Side-chain changes in a nanobody against a DUF427 domain-containing protein

This site on a DUF427 domain-containing protein from Alphaproteobacteria posed a mixed chemical problem. It offered exposed strand backbone, aromatic rings and charges of both signs, all to be accommodated by the loops of a nanobody (VHH).

Target sequence: MTAQCLDKDIKISPIKGRAHVLFDGAEIASSTKAMQLDEPGSPLRIYFPREDIQPSILEETETRTHCPYKGEAWYCTIKTLTATGTDQVWYYPDPCPLVEPIRDMLAFWGDRIEVRLSEV

Starting nanobody: QVQLQESGGGLVQAGGSLRLSCAASGNTSIIDYMGWYRQAPGKERELVASIIRDGYTYYADSVKGRFTISRDNAKNTVYLQMNSLKPEDTAVYYCAAGKRPNPDAYYKVNKGYAYWGQGTQVTVSS

In silico complex, binder last:
């Protein structure tokens, strides 16, 4: 299957301050190096360096999806002692050129996920 | 808890047209995308076309320009208009449907659609 990379007015910039991810009420990521992705028609998405995620709570899955502007997304499940967030984490190991700055960085969405920005 | 029913297959001469339909029933509110796969004898099942609720479509190179996927959200039905049919289009065509893992996804590229139809035979004679 041949993937296409189409153009879109996507803007990527470093966040200001600190980004946080809470899962089931507990902070699982905190970063001053996260990237903000602004895609027309979509909510802002924050992408985190993998080193800023608690180690060992992520389990790679076989789920793959495709975005014509970003490429093929690979997925992880969040597993903590008390909760599981199936396929709530994704990243692009081989992104479309338009979004090269988020290569391998993690995005989070789903039930029990909260992404917060703090400090200006 | 979602059921898919294909219809519209049959025998057609090369150069002809067919229109496949796939109606979803059950808990259809969880369906974000629908697609068509096909499997010829002795071959792997391959993605032919897909469409998401937002209207974005994908086509395999082998069918671009000949096939058109469309969706009627009110009827929870997806259609595959198949024009300029060739003998190599002969296959069982399967409807598939699933929920996107997040809003930034457009379509699934591997196996793992949540729901599958029973399939409808399309035979194109030379």
């Amino acid at each position: 299957m041949t993937a296409q990379c189409l153009d879109k007015d996507i803007k990527i910039s470093p966040i200001k301050g600190r980004a946080h991810v809470l899962f089931d009420g507990a902070e699982i990521a905190s970063s001053t190096k996260a990237m903000q992705l602004d895609e027309p028609g979509s909510p802002l998405r924050i992408y985190f360096p993998r080193e800023d995620i608690q180690p060992s709570i992520l389990e790679e899955t076989e789920t793959r999806t495709h975005c014509p502007y970003k490429g093929e997304a690979w997925y992880c499940t969040i597993k903590t002692l008390t909760a599981t967030g199936t396929d709530q984490v994704w990243y692009y190991p081989d992104p479309c050129p338009l979004v090269e700055p988020i290569r391998d960085m993690l995005a989070f969405w789903g039930d029990r996920i909260e992404v917060r920005l703090s400090e200006v | 808890q979602v059921q898919l029913q294909e219809s519209g297959g049959g025998l057609v001469q090369a150069g002809g047209s067919l229109r496949l339909s796939c109606a979803a029933s059950g808990n259809t509110s969880i369906i974000d995308y629908m697609g068509w796969y096909r499997q010829a004898p002795g071959k792997e099942r391959e993605l032919v076309a897909s469409i998401i609720r937002d209207g974005y479509t994908y086509y395999a190179d082998s069918v671009k320009g000949r096939f058109t996927i469309s969706r009627d959200n009110a009827k929870n039905t997806v259609y595959l208009q198949m024009n300029s049919l060739k003998p190599e289009d002969t296959a069982v065509y399967y409807c598939a449907a699933g929920k996107r893992p997040n809003p930034d996804a457009y379509y699934k590229v591997n196996k793992g659609y949540a729901y599958w139809g029973q399939g409808t035979q399309v035979t194109v004679s030379s």

All structures and binding outcomes here were predicted by a model, and none was measured. Residues are numbered sequentially along each chain. Each step changed the reference, meaning the best nanobody so far, and was compared with it. Changes lay in CDR3 unless noted.

1. N102W + P103F replaced Asn102, which hydrogen-bonded to target Tyr75 and lay against Trp90 and Trp109, and Pro103, which also met target Trp109. The predicted effect was strongly negative. The variant could not be placed reliably, perhaps because the bulky rings crowded this aromatic patch.

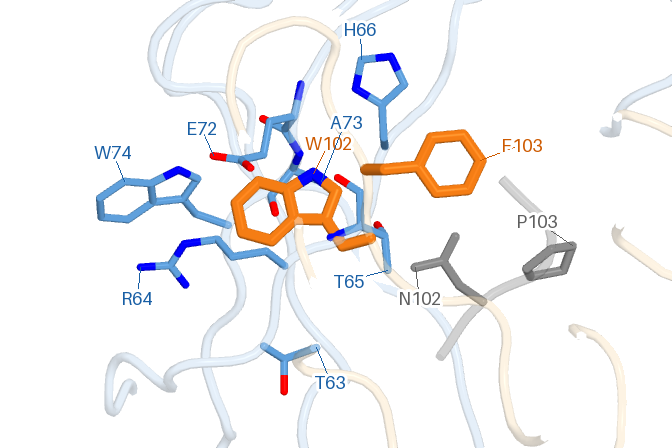
N102W + P103F laid onto the earlier pose near target Thr65, His66 and Trp74, with old side chains gray, new ones orange and target residues blue. In every panel, a dashed line is a polar contact in that particular model; the text goes by what most predictions agree on, which may be fewer bonds.

2. Y56I + D104N altered Tyr56 in CDR2, which touched target Pro68, and Asp104, which formed a salt bridge with target Arg45 and contacted Trp90. Predicted affinity fell sharply. No dependable binding geometry emerged. Neutralizing the partner of Arg45 was a plausible cause, though the tyrosine's loss may also have mattered.

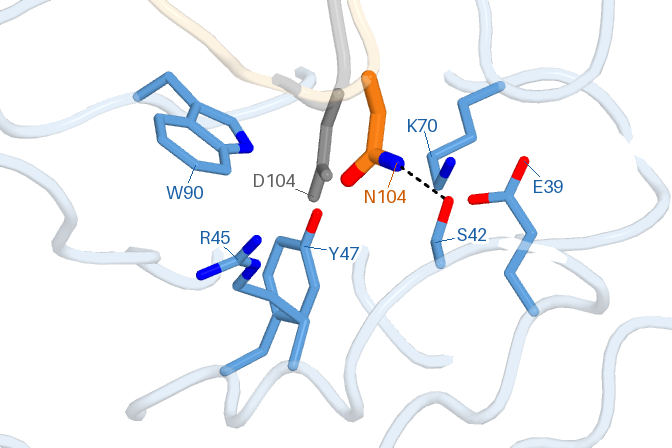
D104N beside target Glu39, Arg45 and Trp90.

3. V109K put lysine in place of a valine resting on target Arg64, Thr65 and His66. The change was predicted to be severely damaging. The model settled on no trustworthy arrangement, leaving no contacts to explain the result.

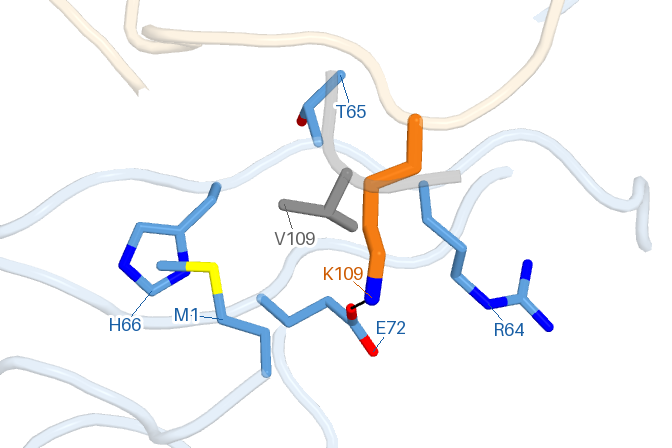
V109K near target Arg64, His66 and Glu72.

4. A105T + Y107S changed Ala105, which sat against target Thr65, and Tyr107, which held target His66 through packing and a backbone hydrogen bond. The modelled interface deteriorated. Thr105 added a bond to the His66 backbone, while Ser107 kept only its backbone bond. Binder Asn102 and Asp104 lost contact with target Trp109 and Trp90, respectively, so reduced packing may have outweighed the polar gains.

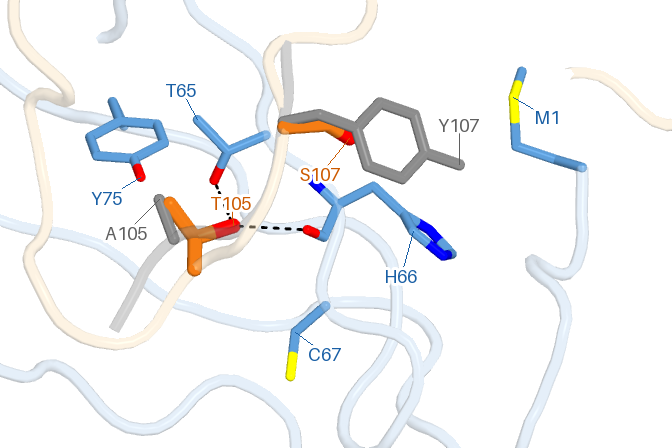
A105T + Y107S along target Thr65, His66 and Cys67.

5. Y58L + D104F exchanged Tyr58 in CDR2, which grazed target Met1, and Asp104, the partner of target Arg45. The variant was inferior by the score. Leu58 reached target Met1, Gln4 and His66, and Phe104 lay against target Pro43, Arg45, Trp90 and Trp109. The added packing apparently did not repay the lost salt bridge.

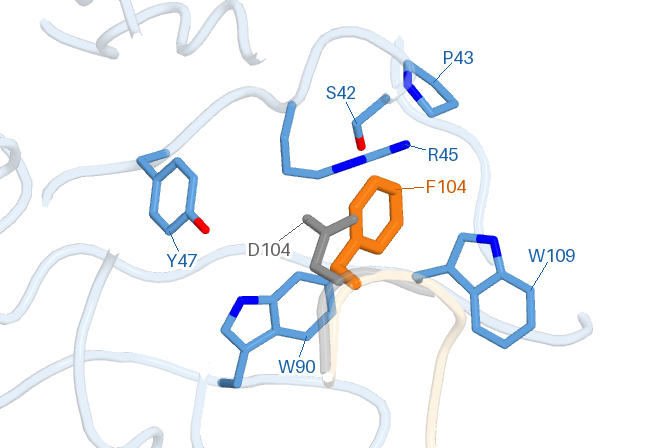
D104F among target Pro43, Arg45, Trp90 and Trp109.

6. Y58N + Y106W changed the same CDR2 tyrosine along with Tyr106, which bonded to the backbone of target His66 and covered Cys67, Pro68 and Tyr69. Predicted affinity fell. The variant's placement was uncertain, so a poor fit of the larger indole remained a conjecture.

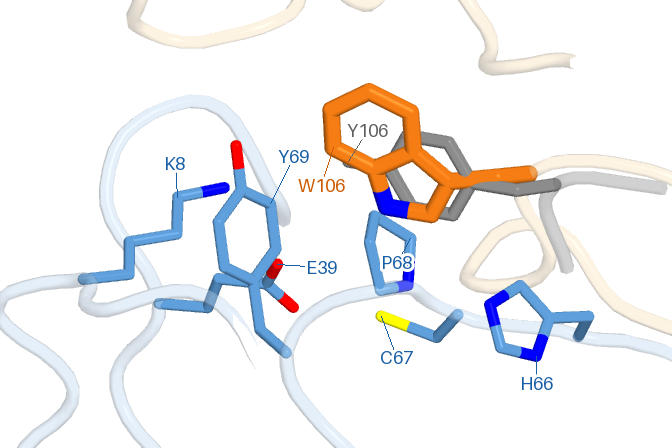
Y106W beside target Cys67, Pro68 and Tyr69.

7. K108V + G112P replaced Lys108, which only brushed target Arg64 and Thr65, and Gly112, which had no lasting contact. Predicted affinity rose greatly, and the variant became the reference. Val108 settled on target Thr65, binder Pro112 and Lys111 met target Thr63, and binder Asn110 gained a backbone bond with target Arg64. Valine favors extended backbones and proline limits flexibility, so together they may have shaped the loop for strand pairing.

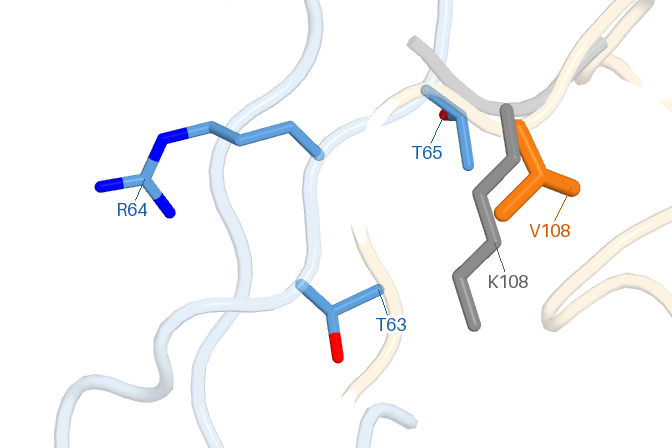
K108V beside target Thr63, Arg64 and Thr65.

8. V108I + P112G enlarged the valine on target Thr65 and returned the proline on target Thr63 to glycine. The predicted effect was negative. Ile108 still met Thr65, but Gly112 left Thr63, and binder Tyr107 lost a hydrogen bond to target His66. This suggested a role for proline without excluding a cost from isoleucine.

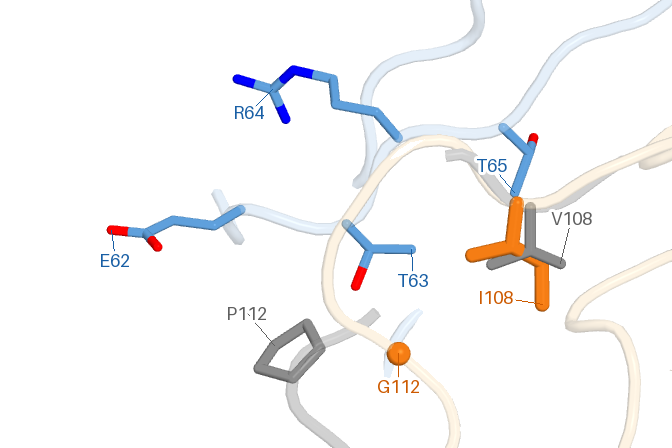
V108I + P112G along target Thr63, Arg64 and Thr65.

9. A105P + Y106M altered the alanine on target Thr65 and the tyrosine spanning target His66 to Tyr69. The modelled interface deteriorated badly. Pro105 now met target Glu39, Met106 moved to Thr65, and binder positions 106 and 107 lost hydrogen bonds to His66. The loop seemed to have slipped, possibly because proline restricted its backbone.

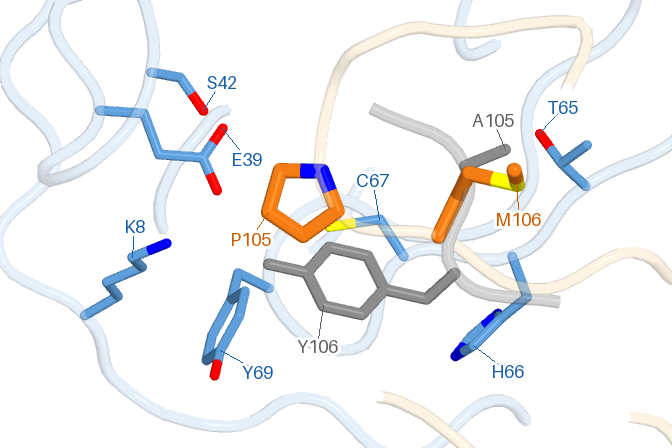
A105P + Y106M near target Glu39, Thr65 and His66.

10. I52L + N110Y changed Ile52 in CDR2, which had no stable target partner, and Asn110, which bonded to the backbones of target Glu62 and Arg64 and leaned on the latter. The pair was predicted to be advantageous and was carried forward. Tyr110 lay against Glu62 and kept the Arg64 backbone bond. Binder Asn102 and Pro103 gained packing on target Tyr75 and Trp90, respectively, while binder Tyr56 left target Pro68. Leu52 remained unengaged, making tyrosine the likelier, though unproven, contributor.

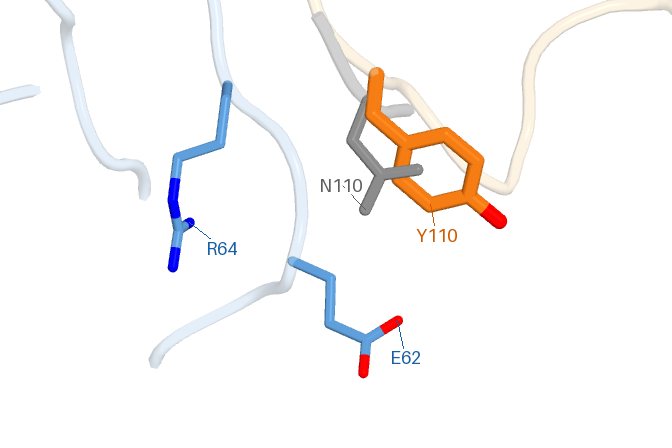
N110Y beside target Glu62 and Arg64.

11. P101L + P103W replaced Pro101, which rested on target Thr65 and Tyr75, and Pro103, which rested on target Trp90 and Trp109. The variant was far inferior by the score. It had no reliable docked position. The prolines may have supplied both loop rigidity and a compact fit against the aromatic rings.

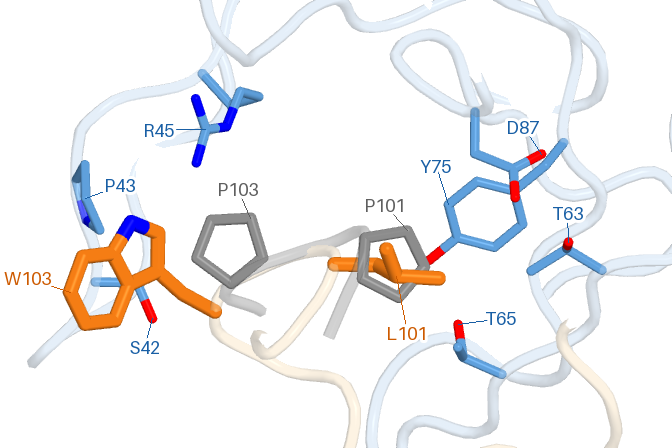
P101L + P103W near target Arg45, Thr65 and Tyr75.

12. V109K recurred in the current reference, where Val109 contacted target Arg64 and Thr65 and bonded to the Arg64 backbone. It was predicted to be tolerated, with no clear gain, and was not kept. Lys109 preserved the backbone bond and formed a salt bridge with target Glu72. The contrast with step 3 suggested that the intervening changes had anchored the loop enough to accept lysine.

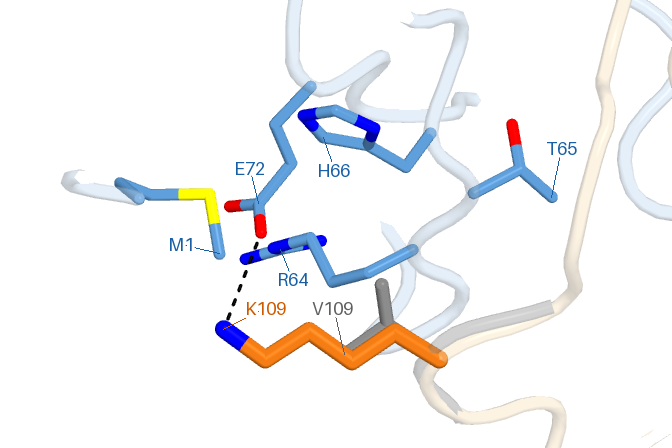
V109K with target Arg64, Thr65 and Glu72.

13. N102V removed the amide that hydrogen-bonded to target Tyr75 and lay against that ring and Trp90. Predicted affinity dropped. Val102 touched both and also target Trp109, but the hydrogen bond disappeared, and binder Pro103 left Trp90. This isolated change suggested that the polar bond was worth more than extra nonpolar surface.

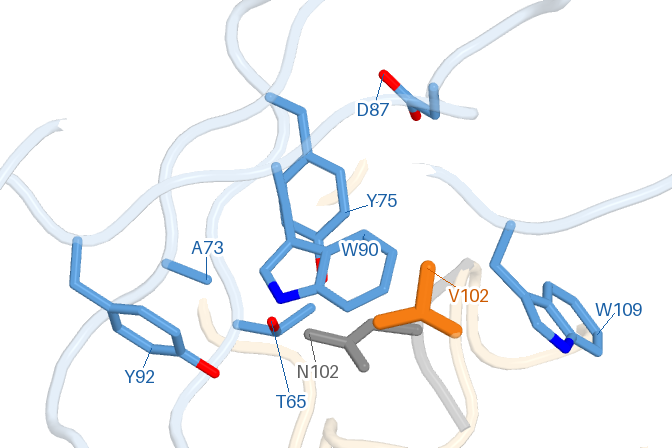
N102V among target Tyr75, Trp90 and Trp109.

14. R100F + Y106R changed Arg100, which skimmed target Trp109, and Tyr106, which covered target Cys67, Pro68 and Tyr69. The pair was predicted to be damaging. Phe100 stayed peripheral, and Arg106 kept the backbone bond to target His66 but packed only against Pro68. The lost ring contacts probably outweighed a new salt bridge between binder Lys99 and target Asp111.

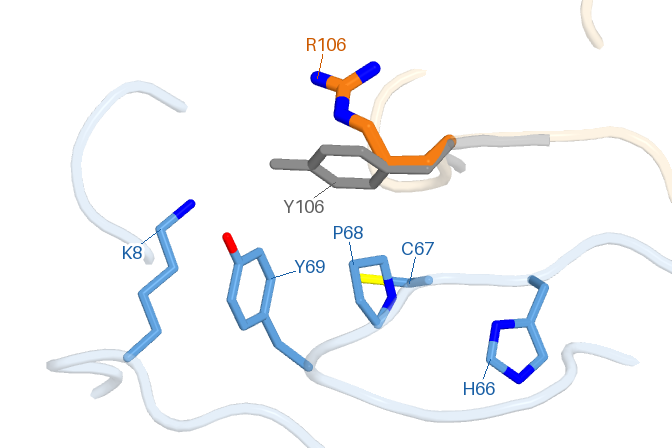
Y106R beside target His66, Pro68 and Tyr69.

15. R100E + Y106E made the same positions acidic, one bordering target Trp109 and the other over target Cys67 to Tyr69. Predicted affinity fell steeply. Glu100 made only glancing contacts, and Glu106, like arginine, held His66 and Pro68 but lost Cys67 and Tyr69. The ring's absence again seemed costly, although the contacts did not explain the larger fall.

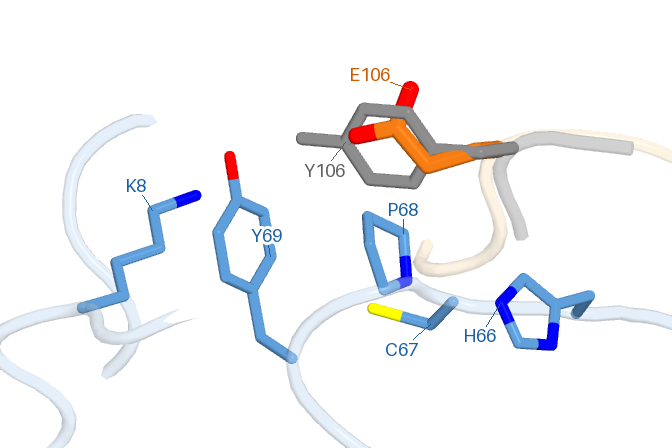
Y106E beside target His66, Pro68 and Tyr69.

16. K111S shortened a lysine that lay against target Thr63. The modelled interface improved, and this variant became the reference. Ser111 scarcely reached Thr63, but binder Lys99, Pro112 and Tyr113 gained contacts with target Trp109, Glu62 and Thr86, respectively. The smaller side chain may have let the surrounding loop settle closer.

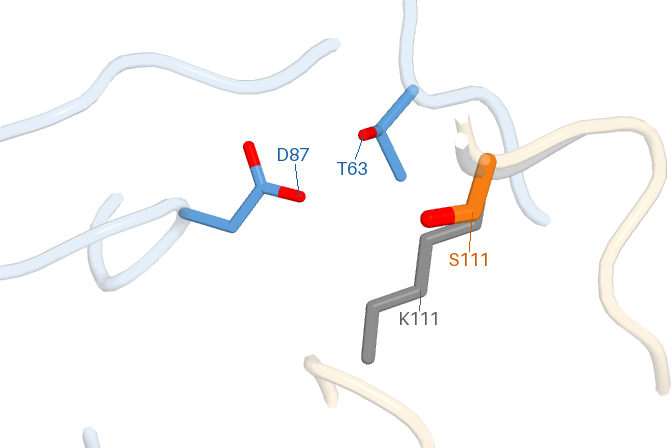
K111S near target Thr63 and Asp87.

17. A105G + Y113N removed the methyl group on target Thr65 and the ring on target Thr86 and Asp87. The predicted effect was markedly negative. Gly105 only grazed target His66, Asn113 traded packing for a hydrogen bond to Asp87, and binder Pro112 left target Glu62. Lost packing at either position, or glycine's flexibility, could have been responsible.

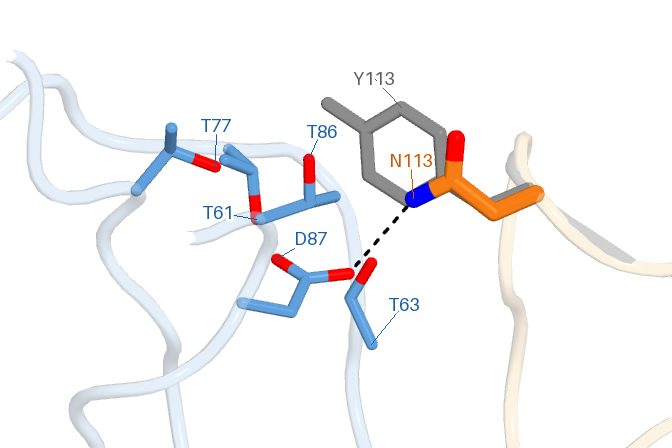
Y113N beside target Thr86 and Asp87.

18. D104W + V108N replaced Asp104, which paired with target Arg45 but sat near the like-charged Glu39, and Val108, which rested on target Thr65. The pair was predicted to be highly damaging. Trp104 spread over target Pro43, Arg45, Trp90 and Trp109, while binder Lys99 and Pro103 lost tryptophan contacts and Asn108 hardly engaged. Losing the salt bridge and the valine's packing probably cost more than removing the repulsion saved.

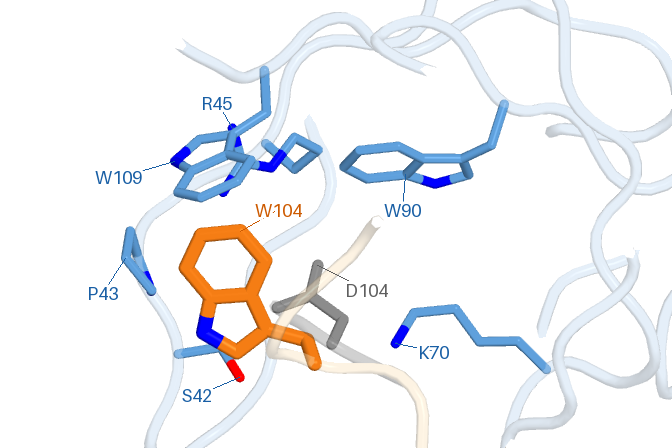
D104W among target Pro43, Arg45, Trp90 and Trp109.

The best design was the reference from step 16, carrying I52L + K108V + N110Y + K111S + G112P. It was far superior to the start by the score, and its interface was modelled with confidence.

Final nanobody: QVQLQESGGGLVQAGGSLRLSCAASGNTSIIDYMGWYRQAPGKERELVASILRDGYTYYADSVKGRFTISRDNAKNTVYLQMNSLKPEDTAVYYCAAGKRPNPDAYYVVYSPYAYWGQGTQVTVSS

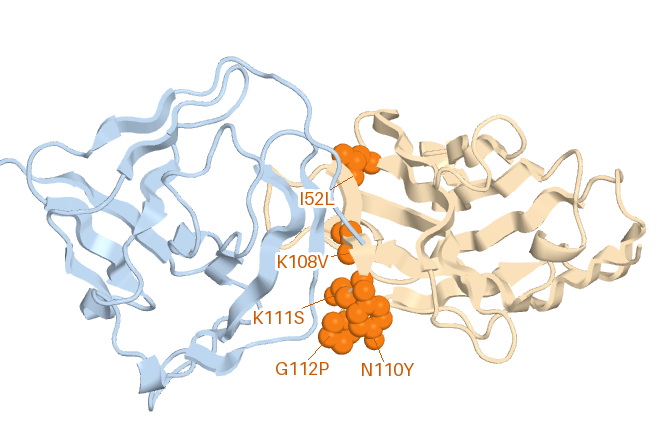
The whole final complex, with the target pale blue, the binder pale orange and side chains that differ from the start as orange spheres.

The predictions favored an interface carried by CDR3, with the backbone of binder Tyr106 and Tyr107 paired to target His66, and that of binder Val109 and Tyr110 paired to target Arg64. Around this pairing they preferred compact nonpolar side chains, with binder Ala105 and Val108 on target Thr65 and binder Pro112 on target Glu62 and Thr63, next to a small serine at 111. Tyrosines suited binder position 106 over target Cys67 to Tyr69, 107 on His66, 110 on Glu62, and 113 on Thr86 and Asp87. At the target's aromatic patch, the favored binder residues were prolines at 101 and 103, Asn102 bonded to target Tyr75, and Asp104 paired with target Arg45.

The predictions disfavored bulky hydrophobic replacements at binder positions 101 to 104, loss of the polar partners at 102 and 104, substitutes for Ala105 or Tyr106, and glycine where a side chain had packed. Most of these preferences came from paired changes and so remained tentative for any single position. Added contacts alone did not ensure higher predicted affinity, and tolerance of lysine at binder position 109 depended on the rest of the design.